The target, a tail assembly chaperone: MSNIISLDNVREEADRKFGAPVPVQIDKDTTVYLRNAMRLKKEARKEILKQLDVIKLFNAKPDEDATEADNDKMAAAVFKILGLAAGKDSKTLLDAIDDDVAIATEVLSRWLEETQAGEASSSED

The starting nanobody: QVQLVESGGGLVQTGDSLRLSCAASGRISINYALGWFRQAPGKERELVAAITVLDGSAYYADFAKGRFTISRDNAKNMLYLRMSSLKPEDTAVYYCAALRARSIYSSGSDADYWGQGTQVTVSS

The site was a largely helical surface, with a loop running through the target's Pro62, Asp63 and Glu64. The nanobody's CDR1 lay against the target's Ile55 and the helix around Ser109, its CDR2 met the target's Ile55 and Lys56, and its CDR3 followed the target from Phe58 to Glu64. Residues are numbered sequentially along each chain, without an antibody scheme. All structures and outcomes here are computed predictions, untested by experiment.

The first variant, L54V/D55L, changed two CDR2 residues: Leu54 rested on the target's Ile55 and Lys56, and Asp55 on Lys56. It was predicted to make binding much weaker, and the starting design remained the incumbent. No reliable pose emerged. Valine's shorter reach or the loss of an acid beside lysine could have been responsible.

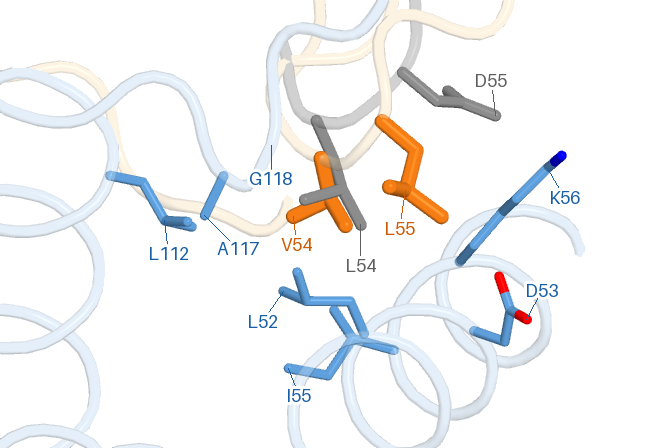
L54V/D55L near the target's Ile55 and Lys56, with old side chains gray, new ones orange and target residues blue. In every panel, a dashed line is a polar contact in that particular model; the discussion ignores those that don't recur across predictions.

In R27S/Y105N/S107R, CDR1's Arg27 had leaned on the target's Arg110, while CDR3's Tyr105 had covered the target's Ala60 and Pro62 and its Ser107 had hydrogen-bonded to Glu64. This variant was the stronger predicted binder and became the incumbent. Ser27 and Asn105 only grazed the target, Arg107 kept just a backbone hydrogen bond to Glu64, and the binder's Ser29 lost its bond to the target's Ser109. Fewer contacts hardly explain a gain, though separating two arginines may have eased repulsion.

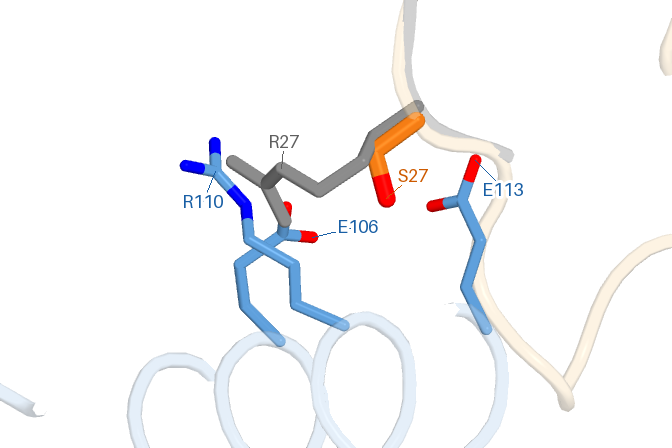
R27S beside the target's Glu106, Arg110 and Glu113.

N31L/A58T/D110T replaced CDR1's Asn31, which brushed the target's Ile55, Asn59, Met74 and Thr105, along with CDR2's Ala58 and CDR3's Asp110, which made no lasting contact. The modelled complex was more stable, and all three swaps were kept. Leu31 settled against the target's Phe58, Met74 and Thr105, while both new threonines stayed clear. A greasy side chain on a mostly greasy patch is the likeliest explanation, though it was not tested alone.

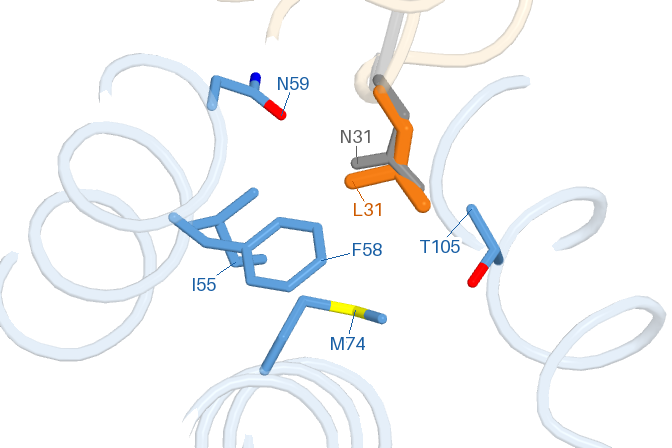
N31L among the target's Phe58, Met74 and Thr105.

S103D/S106V removed two CDR3 serines that hydrogen-bonded to the target's Asp63, Ser106 through that residue's backbone. Predicted binding became far weaker, and the incumbent stayed. The model could not place the variant with confidence. Valine has no hydroxyl to offer, and an aspartate would probably repel this acidic loop.

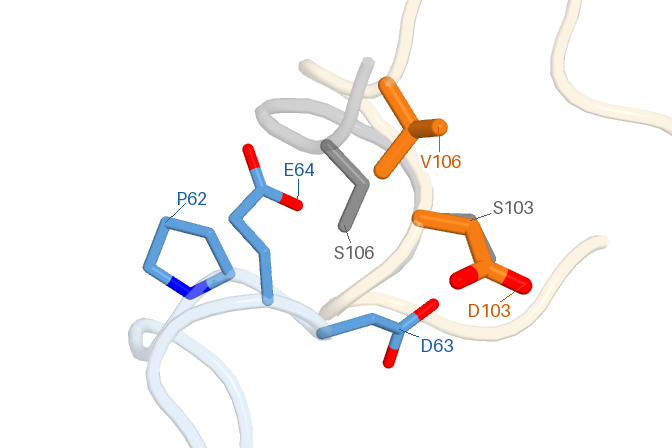
S103D/S106V by the target's Asp63 and Glu64, overlaid on the earlier design's pose.

S27D/L54I/S106D altered the binder's Ser27, lightly touching the target's Glu106, Arg110 and Glu113; Leu54, on Ile55 and Lys56; and Ser106, bonded to Asp63. It was much the weaker binder in prediction and was dropped. No dependable pose was found. Both aspartates would have faced acidic neighbors, and isoleucine's branching may have fitted poorly.

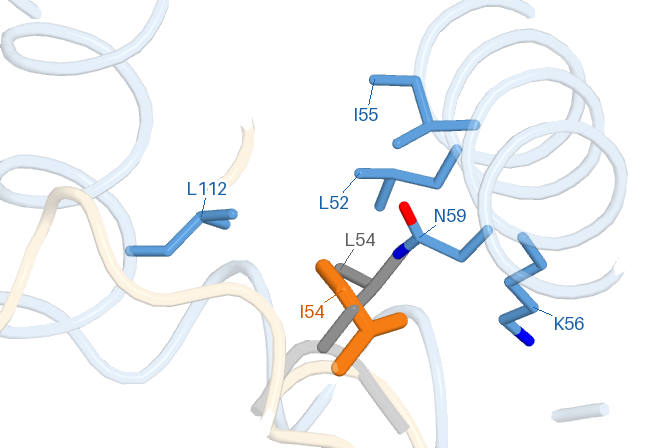
L54I near the target's Ile55 and Lys56, overlaid on the earlier design's pose.

S27Q/R102D/S103N changed the binder's loosely held Ser27, its Ser103, bonded to the target's Asp63, and its Arg102. That arginine lay along the target's Phe58, Asn59 and Lys61, with a backbone-to-backbone hydrogen bond to Asn59 and a salt bridge to Asp63. The computed complex was far less stable, so nothing was kept. Its geometry was uncertain, but reversing the charge opposite Asp63 is a natural suspect.

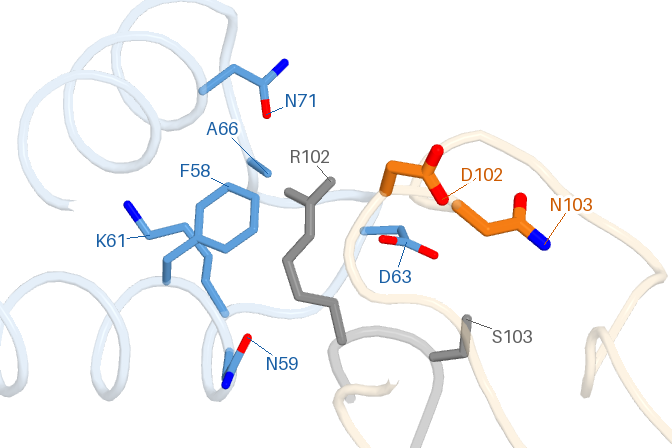
R102D/S103N near the target's Phe58, Asn59 and Asp63, overlaid on the earlier design's pose.

L31R/D55Q/R102T touched all three binder loops: Leu31 on the target's Phe58 and Met74, Asp55 on Lys56, and Arg102 bridging to Asp63. On this prediction, binding would be much weaker, and the incumbent held. No convincing pose formed. The swaps put a charge on a hydrophobic patch and removed two charges that complemented the target, any of which could have hurt.

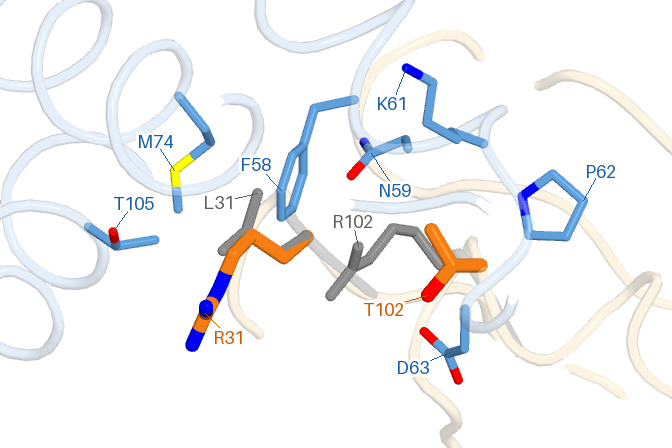
L31R/R102T near the target's Phe58, Asp63 and Met74, overlaid on the earlier design's pose.

In I28L/I30L/R100K, the binder's Ile28 had skimmed the target's Ser109 and its Arg100 had formed a salt bridge with Asp63. Its Ile30 had nestled among the target's Ile55, Leu108, Ser109 and Leu112, with backbone hydrogen bonds to Asn59 and Ser109. The variant was a far weaker predicted binder and was set aside. It had no trustworthy pose. Since the chemistry scarcely changed, shape may have mattered, perhaps most at the closely surrounded Ile30.

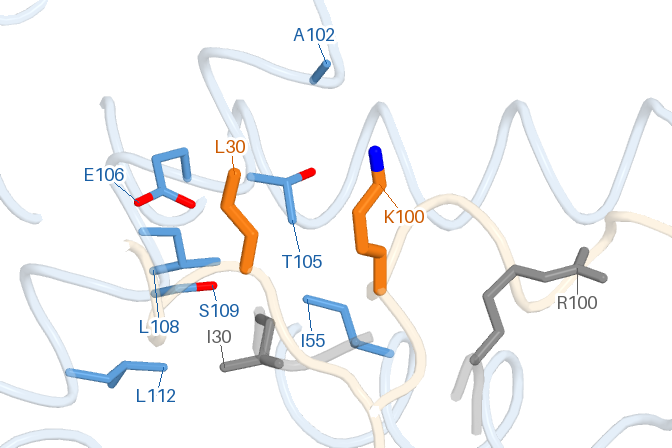
I30L/R100K with the target's Ile55, Leu108, Ser109 and Leu112, overlaid on the earlier design's pose.

S27R/R102E restored the binder's original arginine near the target's Arg110 and replaced Arg102, the partner of the target's Asp63. The complex was predicted to be much less stable, leaving the incumbent in place. The pose was unresolved. Arg27 had been compatible with the starting pose, so suspicion falls mainly on a glutamate facing Asp63.

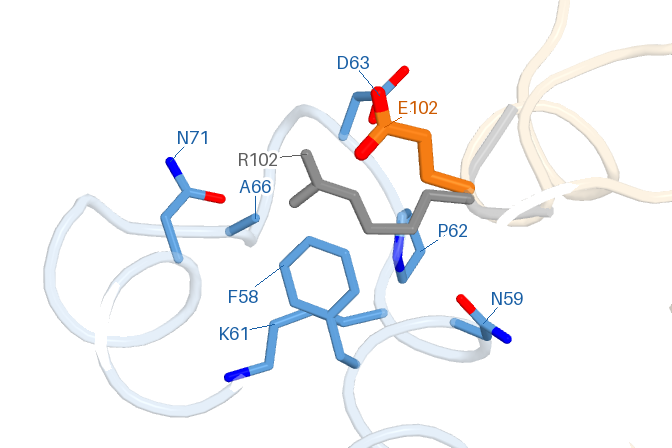
R102E near the target's Asn59 and Asp63, overlaid on the earlier design's pose.

S29T/I30Y/L54E changed the binder's Ser29, just reaching the target's Thr105 and Ser109, plus Ile30 and Leu54, which shared the target's Ile55. The swaps were expected to weaken binding greatly and were discarded. The model settled on no clear pose. Tyrosine may have been too bulky for its niche, and glutamate too polar beside Ile55.

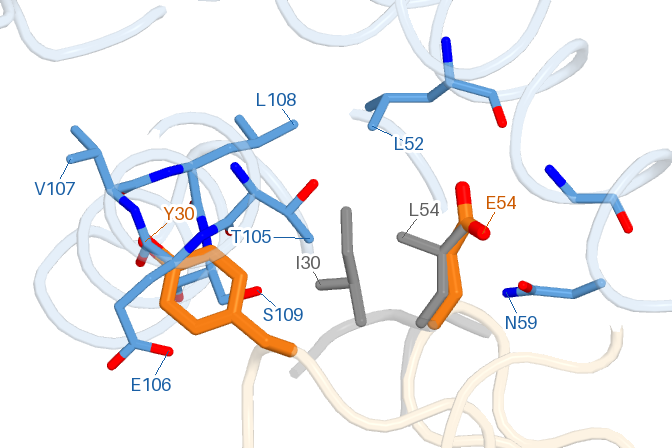
I30Y/L54E near the target's Lys56, Leu108 and Ser109, overlaid on the earlier design's pose.

S27T/R100P replaced the binder's Ser27, on the fringe of the target's Arg110 and Glu113, and Arg100, salt-bridged to Asp63. It was the stronger binder in the model and took over as incumbent. Thr27 pressed against the target's Ser109, Arg110 and Glu113 and hydrogen-bonded to Glu113. Pro100 made no steady contact, but the binder's Asn105 now rested on the target's Pro62. Threonine's added methyl may have improved the fit, or proline may have stiffened CDR3. Either way, Arg100's salt bridge was dispensable.

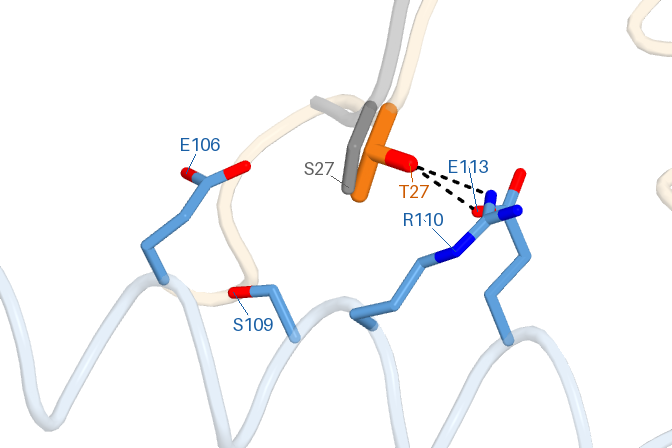
S27T beside the target's Ser109, Arg110 and Glu113.

T27Q/I28L/N105F changed the binder's Thr27, bonded to the target's Glu113; Ile28, grazing Ser109; and Asn105, on Pro62. The predicted complex was far less stable, and the incumbent survived. Gln27 retained only the target's Arg110. Leu28 gained a backbone hydrogen bond to the target's Ser109, Phe105 covered Ala60 and Pro62, and Arg102 lay closer against Asp63, but the binder's Ser106 lost its bond to Asp63. The two lost hydrogen bonds may have outweighed the additions.

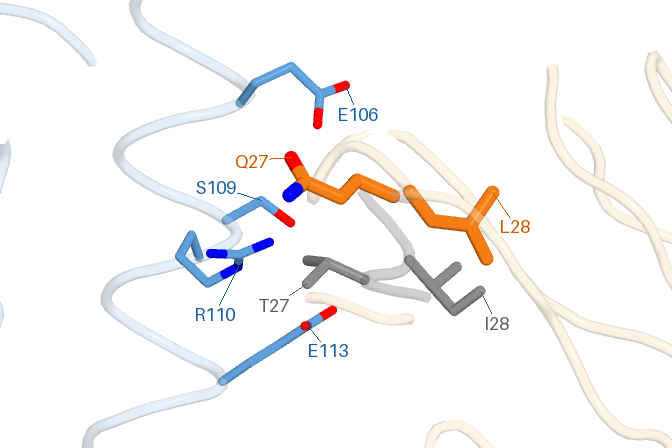
T27Q/I28L beside the target's Ser109, Arg110 and Glu113.

S29D/L31I altered CDR1's Ser29, close to the target's Thr105 and Ser109, and Leu31, seated on Phe58, Met74 and Thr105. Binding was predicted to be much weaker, and neither swap was retained. The nanobody shifted: Asp29 formed a salt bridge with the target's Arg45, Ile31 met Ala37 and Met38, and the binder's Ser106 lost a hydrogen bond to the target's Glu64. The new contacts probably reflected a poorer fit at the original site.

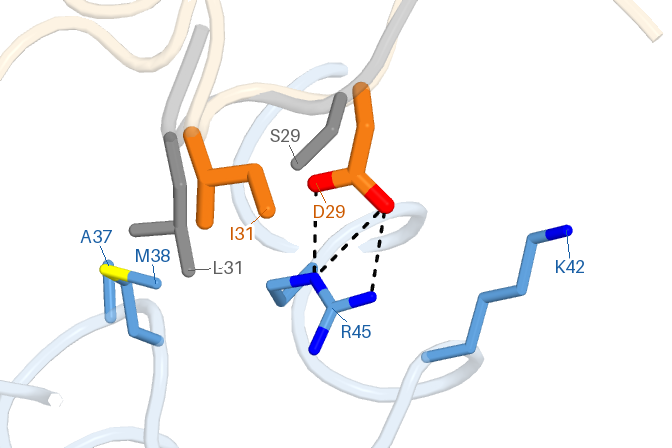
S29D/L31I near the target's Ala37, Met38 and Arg45, with the earlier binder overlaid on the variant's pose.

I51V/L54H/S103A replaced the binder's Ile51, which had no steady target contact; Leu54, on the target's Ile55 and Lys56; and Ser103, by then only brushing Asp63. This was a far weaker modelled binder and was passed over. His54 kept the target's Lys56 and hydrogen-bonded to Asn59 but left Ile55, while Val51 and Ala103 stayed out of contact. The binder also lost Asp55's contact with Lys56, Asn105's with Pro62 and Ser106's bond to Glu64. A new polar bond apparently could not make up for the looser fit.

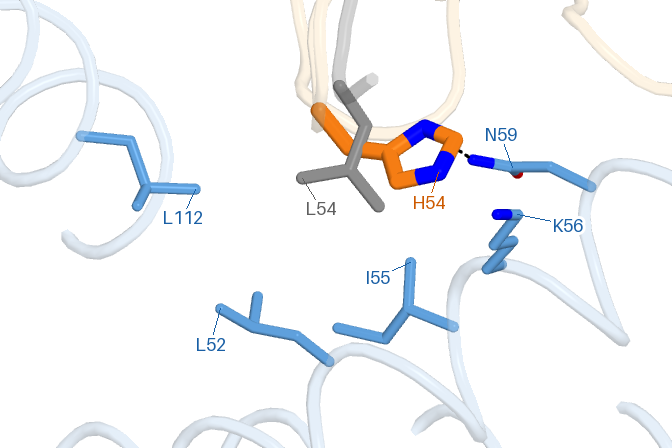
L54H beside the target's Ile55, Lys56 and Asn59.

T27N/S29N/I30S reworked CDR1, where Thr27 bonded to the target's Glu113, Ser29 skimmed Ser109, and Ile30 sat among Ile55, Leu108 and Leu112. The computed complex was much less stable, and the incumbent stood. No credible pose remained. Serine would probably leave that hydrophobic niche unfilled.

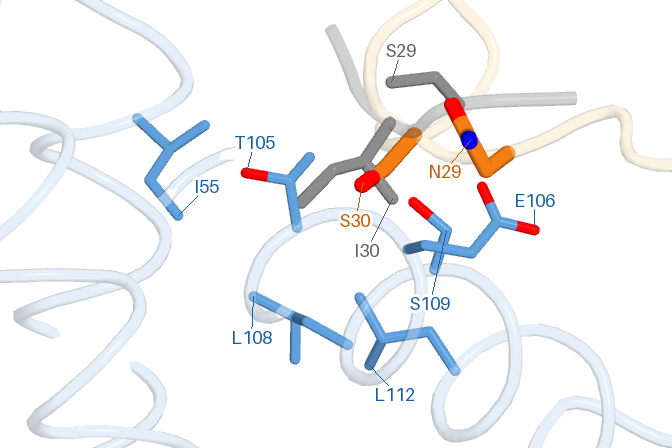
S29N/I30S near the target's Ile55, Leu108 and Leu112, overlaid on the earlier design's pose.

D55V/A101G/R107N changed the binder's Asp55, against the target's Lys56; Ala101, against Asn59; and Arg107, faintly touching Glu64. It was predicted to weaken binding sharply and was not adopted. Its placement was unreliable. Losing the acid beside Lys56 may have hurt again, and glycine could have loosened CDR3.

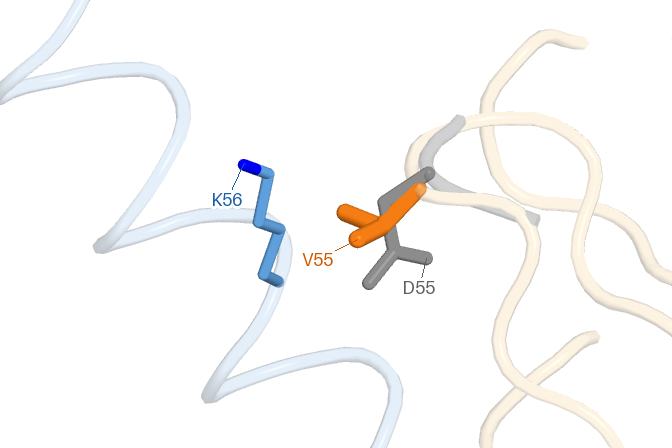
D55V by the target's Lys56, overlaid on the earlier design's pose.

S103A/R107L swapped two CDR3 residues that only grazed the target's Asp63 and Glu64, respectively. The variant was predicted to be neither stronger nor weaker, so the incumbent was retained. Ala103 had no lasting contact, and Leu107 still brushed the target's Glu64. Both positions seemed tolerant, which points toward L54H or I51V as the trouble in the earlier variant containing S103A.

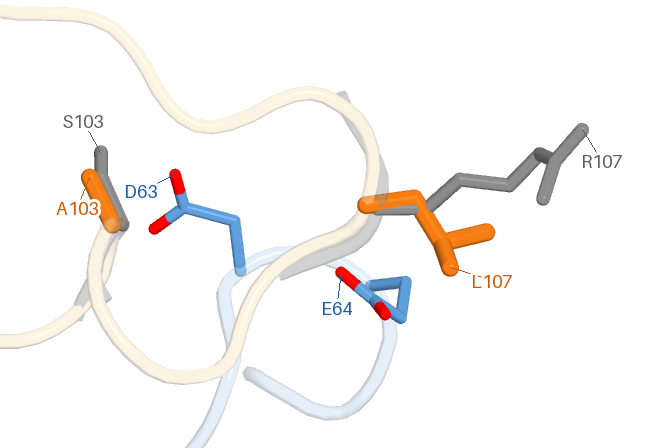
S103A/R107L near the target's Asp63 and Glu64.

The best design overall carried R27T/N31L/A58T/R100P/Y105N/S107R/D110T. It was predicted to bind far better than the start, with a confidently modelled interface that also included a hydrogen bond from its framework Asn74 to the backbone of the target's Ala120.

The final nanobody: QVQLVESGGGLVQTGDSLRLSCAASGTISILYALGWFRQAPGKERELVAAITVLDGSTYYADFAKGRFTISRDNAKNMLYLRMSSLKPEDTAVYYCAALPARSINSRGSTADYWGQGTQVTVSS

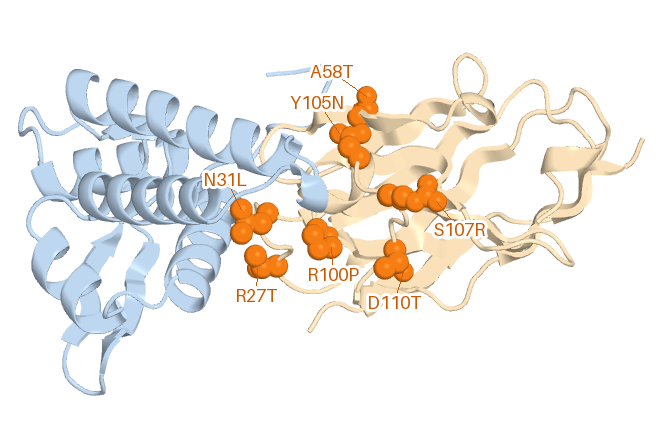
The final complex, with the target pale blue, the binder pale orange and side chains that differ from the start as orange spheres.

The predictions favor a binder with well-fitted aliphatic side chains at three positions: Ile30 among the target's Ile55, Leu108 and Leu112, Leu31 on Phe58 and Met74, and Leu54 on Ile55 and Lys56. Around these, they favor a small hydroxyl-bearing Thr27 for the target's Glu113, an acidic Asp55 beside Lys56, a compact Ala101 on Asn59, a long, positive Arg102 reaching Asp63, and Ser106 hydrogen-bonding to Asp63 and Glu64. Binder positions 100, 103 and 107 appear to offer more freedom. The predictions argue against acids facing the target's Asp63 loop, polar replacements for the three aliphatic residues, and even leucine–isoleucine exchanges at those positions. Because the swaps always came in groups, each of these preferences remains an inference.